Substitutions in a nanobody against a DUF559 domain-containing protein

The target is a DUF559 domain-containing protein from Pseudonocardiaceae, and the sequence used here may be one domain of it. The binder, a nanobody, sits on a site made of loops and strands, with a helical surface alongside. All structures and binding effects here are model predictions, and experiments could show something different.

Target sequence: MVDACRRLSRRIRLTTAHWNVTLASADGVIIGRPDAWYDDVGLAWEIDSRAFHYGPRDYERTLARNSRYAAAGILVVQTLPARLRDNPEAVAAELEKAHRAAAARPRPPVRIVEGS

Starting nanobody sequence: QVQLVESGGGLVQAGGSLRLSCTASGRTSGIDAMAWFRQAPGKEREFLATVLWSGDGTYYMDSVKGRFTISRDKGKNTVYLQMDSLKPEDTAVYYCTAMELGPPNGHYWGQGTQVTVSS

Here is the predicted structure of the unmutated complex.
Amino acid sequence: MVDACRRLSRRIRLTTAHWNVTLASADGVIIGRPDAWYDDVGLAWEIDSRAFHYGPRDYERTLARNSRYAAAGILVVQTLPARLRDNPEAVAAELEKAHRAAAARPRPPVRIVEGS
Amino acid sequence: QVQLVESGGGLVQAGGSLRLSCTASGRTSGIDAMAWFRQAPGKEREFLATVLWSGDGTYYMDSVKGRFTISRDKGKNTVYLQMDSLKPEDTAVYYCTAMELGPPNGHYWGQGTQVTVSS
């Protein structure tokens, strides 16, 4: 899955993504670890294979994560692995559109945790 | 619940060094990161540095980067803050914290340890 995501990211000529990095707010609160992070615009890309198999704790984790992203001003795109596999062009278009939207907004005060 | 106990504070001369420790106990399996804050008299509490619990990732405030080093020993459930090149402005109560990204999404605080840097 990561290889397909990396290939797609390169095809659509977005800025370089950071893969599996941990993010923190300016005041040191850990926000999350998105699959891909577009640091220049503050866009997180989540490829979530658990949409059909969520247990109660997994669902609560996703809700808490999304709340932290929203509070931090991070724009998030969530993509099912099956959709990425079956219709990569649609996923690329969605990601490009989100990247442009993020670029049109003030960048959130979010930093990458070094060494993550 | 997670309990945090700081130690290693004290009086040190300007230019000196001090190493703080903080040991976590209780339900520690959910901890994702630990961090240090400080509060000087009459000032707001200030974030200093964070270390990830499952990896080597760190994050420092610019004001302390290069002088302070955060590290951890998972076997002892302990986080450390090595403070070098101390200045009188570093005088404060130093607090250890622990963070959970999953439920219950706790953010736990120790009671603090005093650091006093004399000129």
């Amino acid at each position: 899955m990561v290889d397909a995501c990396r290939r797609l990211s390169r095809r659509i000529r977005l800025t370089t993504a950071h893969w599996n990095v941990t993010l923190a707010s300016a005041d040191g609160v850990i926000i999350g670890r998105p699959d891909a992070w577009y640091d220049d615009v503050g866009l997180a890309w989540e490829i979530d294979s658990r949409a059909f198999h969520y247990g109660p704790r997994d669902y609560e984790r996703t809700l808490a994560r999304n709340s932290r992203y929203a509070a931090a001003g991070i724009l998030v795109v969530q993509t099912l692995p099956a959709r990425l596999r079956d219709n990569p062009e649609a996923v690329a278009a969605e990601l490009e559109k989100a990247h442009r939207a993020a670029a049109a907004r003030p960048r959130p005060p979010v930093r990458i945790v070094e060494g993550s | 619940q997670v309990q945090l106990v700081e130690s290693g504070g004290g009086l040190v001369q300007a230019g000196g060094s001090l190493r703080l420790s903080c040991t976590a106990s209780g339900r520690t399996s959910g901890i994702d990161a630990m961090a240090w804050f400080r509060q000087a008299p009459g000032k707001e509490r200030e974030f200093l540095a964070t270390v990830l619990w499952s990896g080597d990732g760190t994050y420092y405030m610019d004001s302390v980067k290069g002088r302070f080093t955060i590290s951890r020993d998972k076997g002892k459930n302990t986080v450390y803050l090595q403070m070098d090149s101390l200045k009188p402005e570093d005088t404060a109560v130093y607090y250890c914290t622990a963070m959970e990204l999953g439920p219950p999404n706790g953010h736990y605080w120790g009671q603090g340890t005093q650091v006093t840097v004399s000129s």

Residues are numbered sequentially along each chain, not by an antibody scheme. In the starting complex, target I30 is surrounded by binder T50 and L52 from CDR2 and M99 and L101 from CDR3. Binder T58 pairs its backbone with that of target E114, and binder P103 rests on the target's helical E60 and R61. In the binder's framework, F47 lies against target D27 and G28, while D62 and K65 form salt bridges with target R111 and E114, respectively.

Each candidate is made from the best design so far, the incumbent, and compared with it. All substitutions are in the binder.

1. G102A adds a methyl group to a CDR3 glycine that only grazes target R61. The candidate ranks lower, and the starting design remains the incumbent. No reliable placement emerges for the alanine, so contacts cannot explain the result.

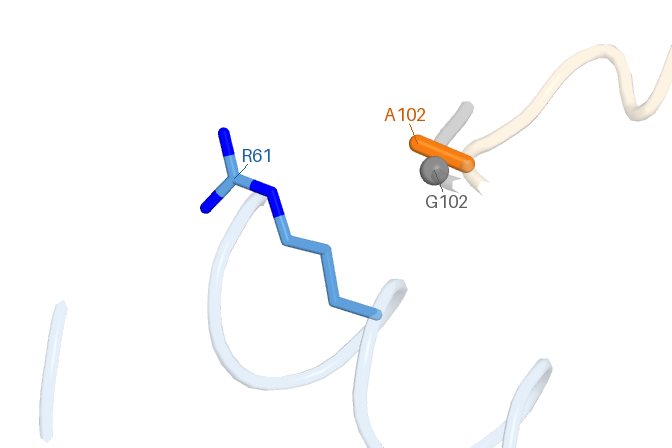
G102A is shown with target R61, with the old side chain in gray, the new one in orange and target residues in blue. Dashes in these pictures mark polar contacts in a single prediction; the text follows the consensus of the predictions, so the two can differ.

2. T50W+L101T changes two residues that touch target I30. T50 in CDR2 also hydrogen bonds to the backbone of target G28, while L101 in CDR3 lies against target R68 and bonds to it through its own backbone. The predicted effect is negative, and the pair is dropped. The new geometry is uncertain. Tryptophan may crowd the site, or threonine may cover too little of it.

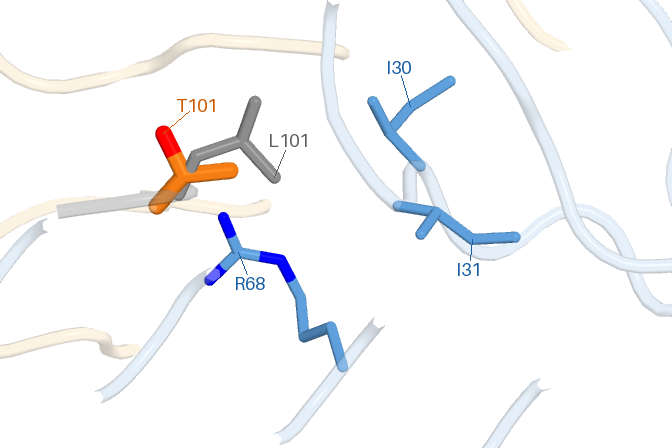
L101T is shown with target I30, I31 and R68, with the candidate laid onto the incumbent's pose.

3. G57L+N105H alters two lightly engaged positions: G57 in CDR2 skims target V113 through S116, and N105 in CDR3 skims target A64 and R68. This candidate ranks lower and is set aside. It has no dependable modelled complex, and neither substitution can be singled out as the cause.

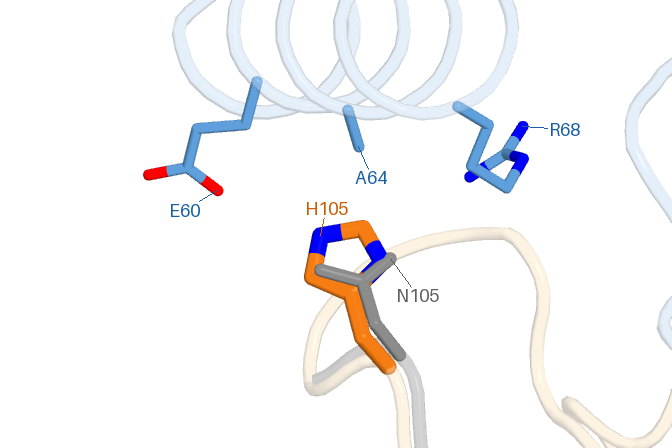
N105H is shown with target E60, A64 and R68, with the candidate laid onto the incumbent's pose.

4. L52G removes a CDR2 side chain nestled among target T22, I30 and V113. The predicted effect is negative, so leucine stays. Although the resulting pose is unclear, glycine probably leaves this largely nonpolar patch uncovered and may loosen the loop.

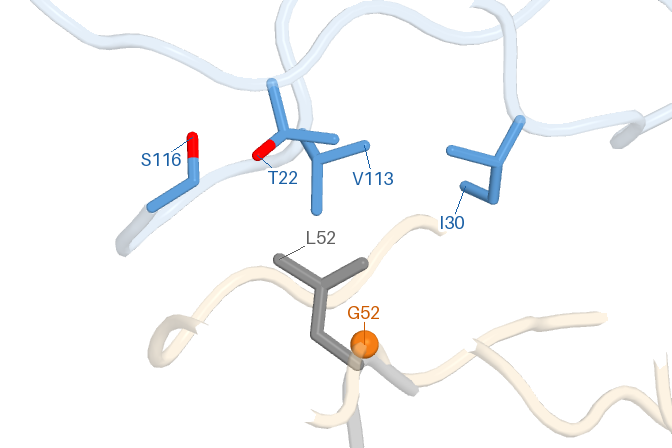
L52G is shown with target T22, I30, V113 and S116, with the candidate laid onto the incumbent's pose.

5. G55R places a long, positive side chain at a CDR2 position that has no consistent contact with the target. The candidate ranks higher and becomes the incumbent. The arginine lies against target R33 despite their like charges, and binder A33 in CDR1 gains contact with target I30. The flat guanidinium groups of arginines can stack, so the added packing may outweigh the repulsion.

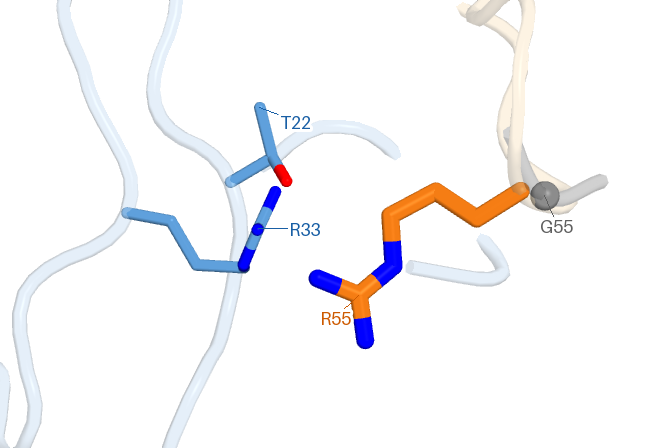
G55R is shown with target T22 and R33.

6. R55K+L101M swaps the arginine beside target R33 for lysine, and the leucine on target I30 and R68 for methionine. The predicted effect is strongly negative, and the incumbent stands. Neither new residue can be placed with confidence. Charge is conserved at one position and nonpolar character at the other, which suggests that shape matters at one or both.

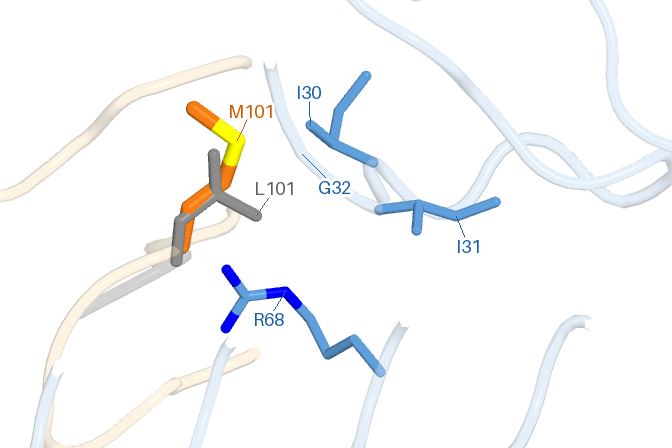
L101M is shown with target I30, I31, G32 and R68.

7. L52R+D56A makes CDR2 more positive, replacing the leucine that touches target T22, I30 and V113 and an aspartate that brushes target G115 and S116. The pair ranks far lower and is discarded. There is no trustworthy pose to inspect. Burying a charge on the nonpolar patch is a plausible cost, though losing the aspartate could also contribute.

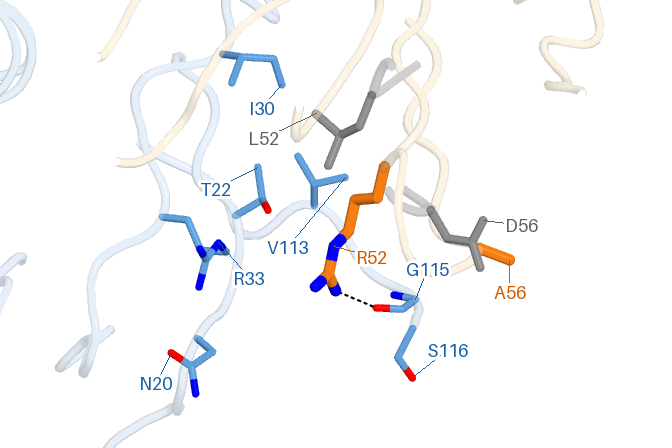
L52R+D56A is shown with target N20, T22, I30, R33, V113, G115 and S116.

8. M99Q puts an amide in place of a CDR3 methionine that, in the incumbent, rests on target V29 and I30. The predicted effect is positive, and M99Q is carried forward with G55R. Glutamine still touches target I30 and adds a hydrogen bond to its backbone, while binder A33 loses its contact there. Being similar in length to methionine, glutamine probably fills much the same space while satisfying a polar group on the target's loop.

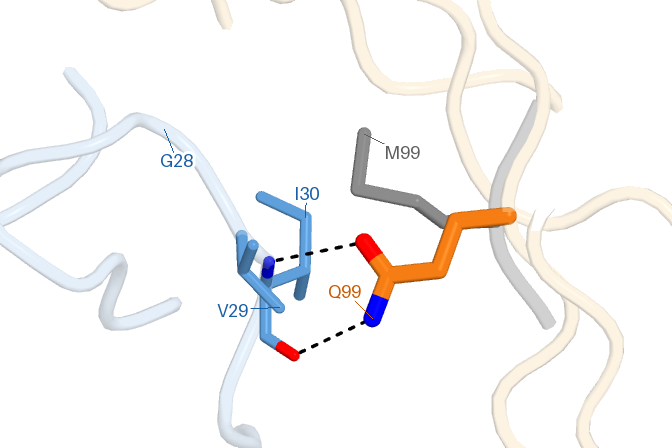
M99Q is shown with target G28, V29 and I30.

9. G102A is tried on this new incumbent, where the glycine again only grazes target R61. The ranking is essentially unchanged, and glycine is retained. Alanine now settles against target R61, apparently to little net benefit. The same substitution ranks lower in the starting design, so its effect seems to depend on the surrounding sequence.

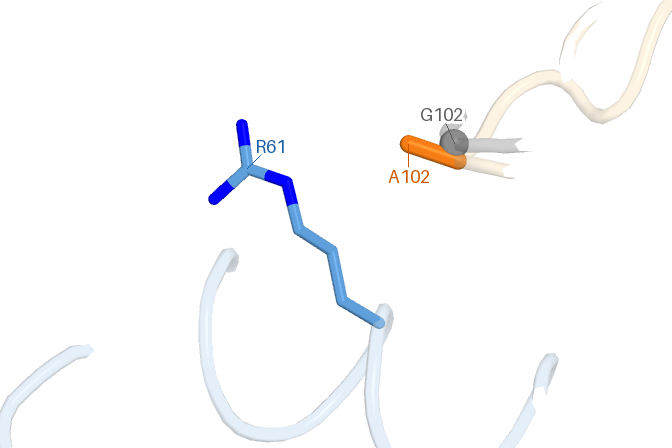
G102A is shown with target R61.

10. L101Q introduces a polar side chain where leucine contacts target I30 and R68. It ranks far lower and is not kept. Glutamine has no lasting contact with the target, and the backbone hydrogen bond to target R68 goes too. Binder A33 regains target I30 and binder R55 bonds to target T22, without making up the loss. Leucine's nonpolar packing probably helps hold this part of CDR3 in place.

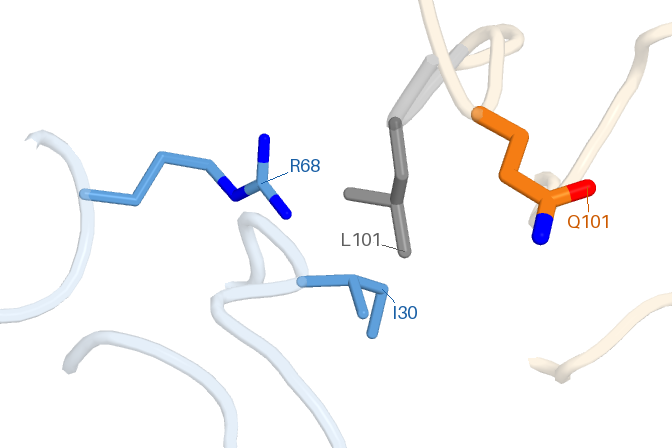
L101Q is shown with target I30 and R68.

11. G57V puts a branched side chain on the CDR2 glycine that skims target V113 through S116. The predicted effect is strongly negative, so glycine stays. Valine touches target E114 and binder R55 bonds to target T22, but binder T50 loses target G28 and I30, and binder L52 loses target V113. The loop may need glycine's small size or backbone freedom to seat its other residues, which would also fit the result for G57L+N105H.

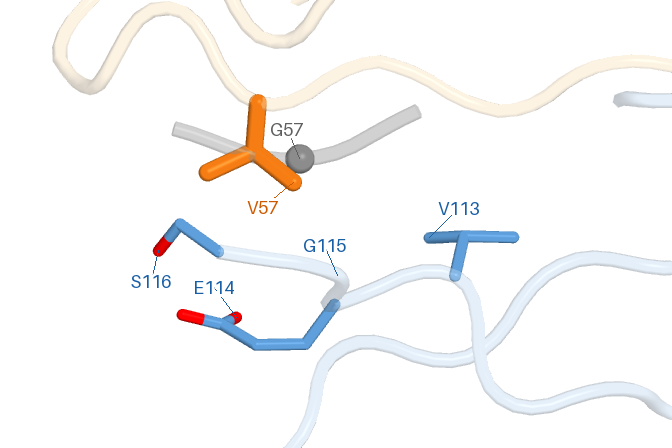
G57V is shown with target V113, E114, G115 and S116.

12. L101W sets a large aromatic group where leucine meets target I30 and R68. The candidate ranks far lower, leaving the incumbent in place. Its arrangement on the target is unresolved, but the result suggests that nonpolar character alone is not enough here and that tryptophan is too bulky.

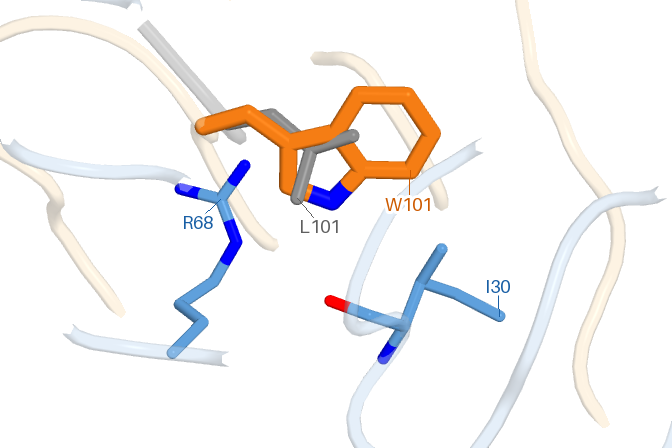
L101W is shown with target I30 and R68.

13. Y59I+H107Y changes both CDR2 and CDR3. Binder Y59 contacts target A24, G28, R111 and V113 and hydrogen bonds to the backbone of target A26, while binder H107 scarcely reaches target V29. The candidate ranks higher, and both substitutions join the incumbent. Isoleucine keeps only the contact with target R111, to which neighbouring binder Y60 gains a backbone hydrogen bond, and binder Y107 now lies against target V29. Either the ring's cover of the valine or the new backbone bond could explain the gain, since the substitutions are not tested apart.

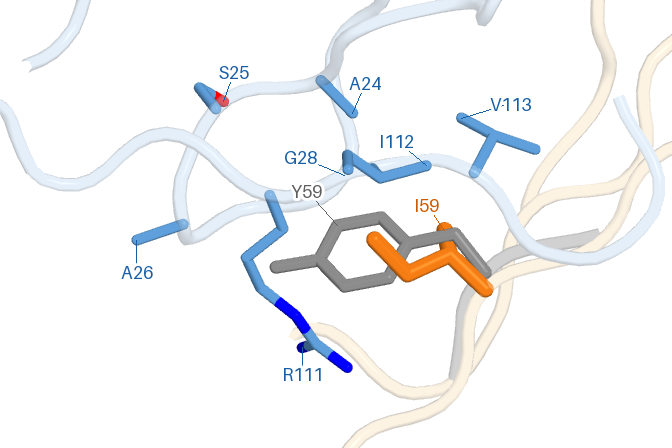
Y59I is shown with target A24, S25, A26, G28, R111, I112 and V113.

14. R55D reverses the charge of the CDR2 residue lying against target R33. The predicted effect is negative, and arginine is retained. Aspartate does form a salt bridge with target R33 and touches target S116, so the contacts alone do not explain the drop. The charge pair may gain too little, once the cost of shedding water is paid, to replace arginine's packing.

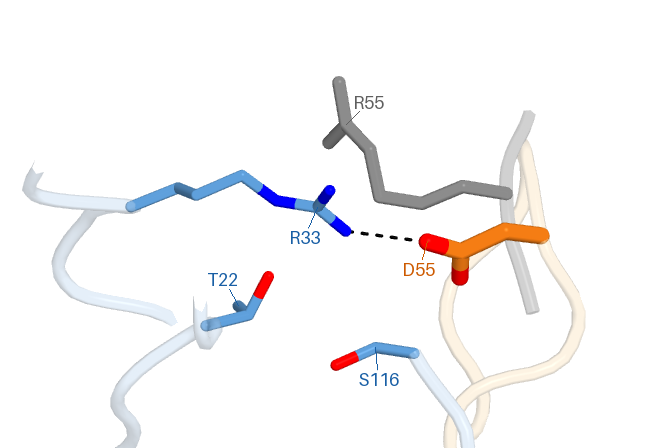
R55D is shown with target T22, R33 and S116.

15. I59Q+L101Y replaces the isoleucine on target R111 and the leucine on target I30 and R68. This pair ranks far lower and is dropped. Glutamine trades its packing for a hydrogen bond to the backbone of target S25, and tyrosine preserves leucine's contacts. Binder D62 gains a salt bridge with target R111, while binder Y107 leaves target V29. Lost packing at binder positions 59 and 107 may be the cost, but neither substitution can be blamed alone.

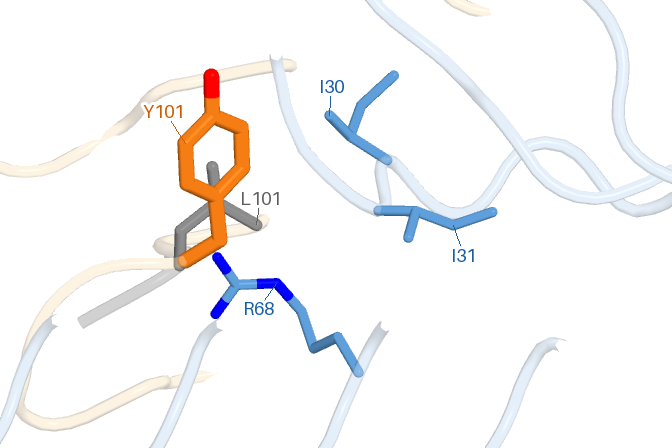
L101Y is shown with target I30, I31 and R68.

16. Q99M restores methionine where glutamine now touches target V29 and I30 and bonds to the latter's backbone. The reversion ranks lower, so glutamine stays. Methionine touches both target residues but cannot make that hydrogen bond, which supports the bond as the source of glutamine's advantage.

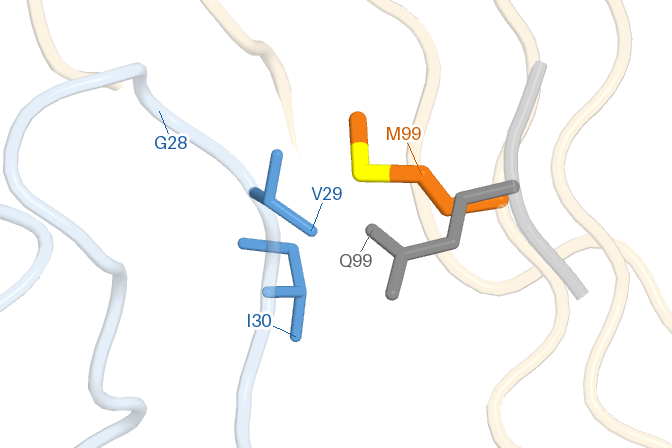
Q99M is shown with target G28, V29 and I30.

17. L101Q is tried in the incumbent that carries Y59I+H107Y, where leucine still contacts target I30 and R68. The predicted effect is negative, and leucine is kept. Glutamine only brushes target R68, although binder I59 gains contact with target V113. The penalty is smaller than before, but probably again reflects lost nonpolar packing and the missing backbone bond.

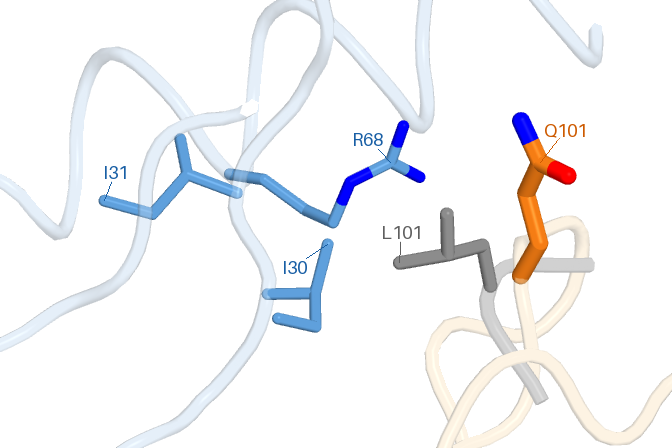
L101Q is shown with target I30, I31 and R68.

The best design overall carries G55R+Y59I+M99Q+H107Y. It ranks far higher than the starting nanobody, and its interface is predicted with confidence.

Final nanobody sequence: QVQLVESGGGLVQAGGSLRLSCTASGRTSGIDAMAWFRQAPGKEREFLATVLWSRDGTIYMDSVKGRFTISRDKGKNTVYLQMDSLKPEDTAVYYCTAQELGPPNGYYWGQGTQVTVSS

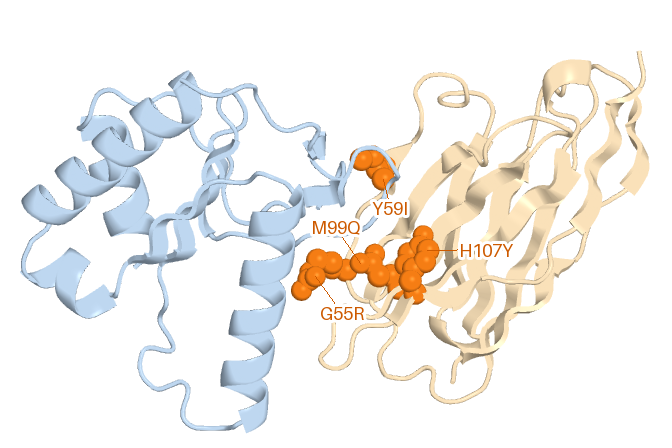
The whole final complex is shown with the target in pale blue, the binder in pale orange and the side chains that differ from the start as orange spheres.

Against this target, the predictions favor a binder that closely surrounds target I30, here with binder A33, T50, L52, Q99 and L101. Leucine is preferred to everything tried at binder positions 52 and 101, and position 99 benefits from an amide that can both pack and bond to the target's backbone. Around this center, they favor binder R55 against target R33, and the combination of binder I59 on target R111 with Y107 on target V29. Backbone hydrogen bonds from binder T58 and Y60, the K65 salt bridge, and packing by F47 and P103 complete the modelled interface, though no candidate changes these positions.

The predictions disfavor removing the side chain at binder position 52, adding a branched one at 57, or making 101 polar or very bulky. They also warn against judging a substitution by a single new contact: a salt bridge from binder position 55 and extra packing from position 57 both appear in candidates that rank lower.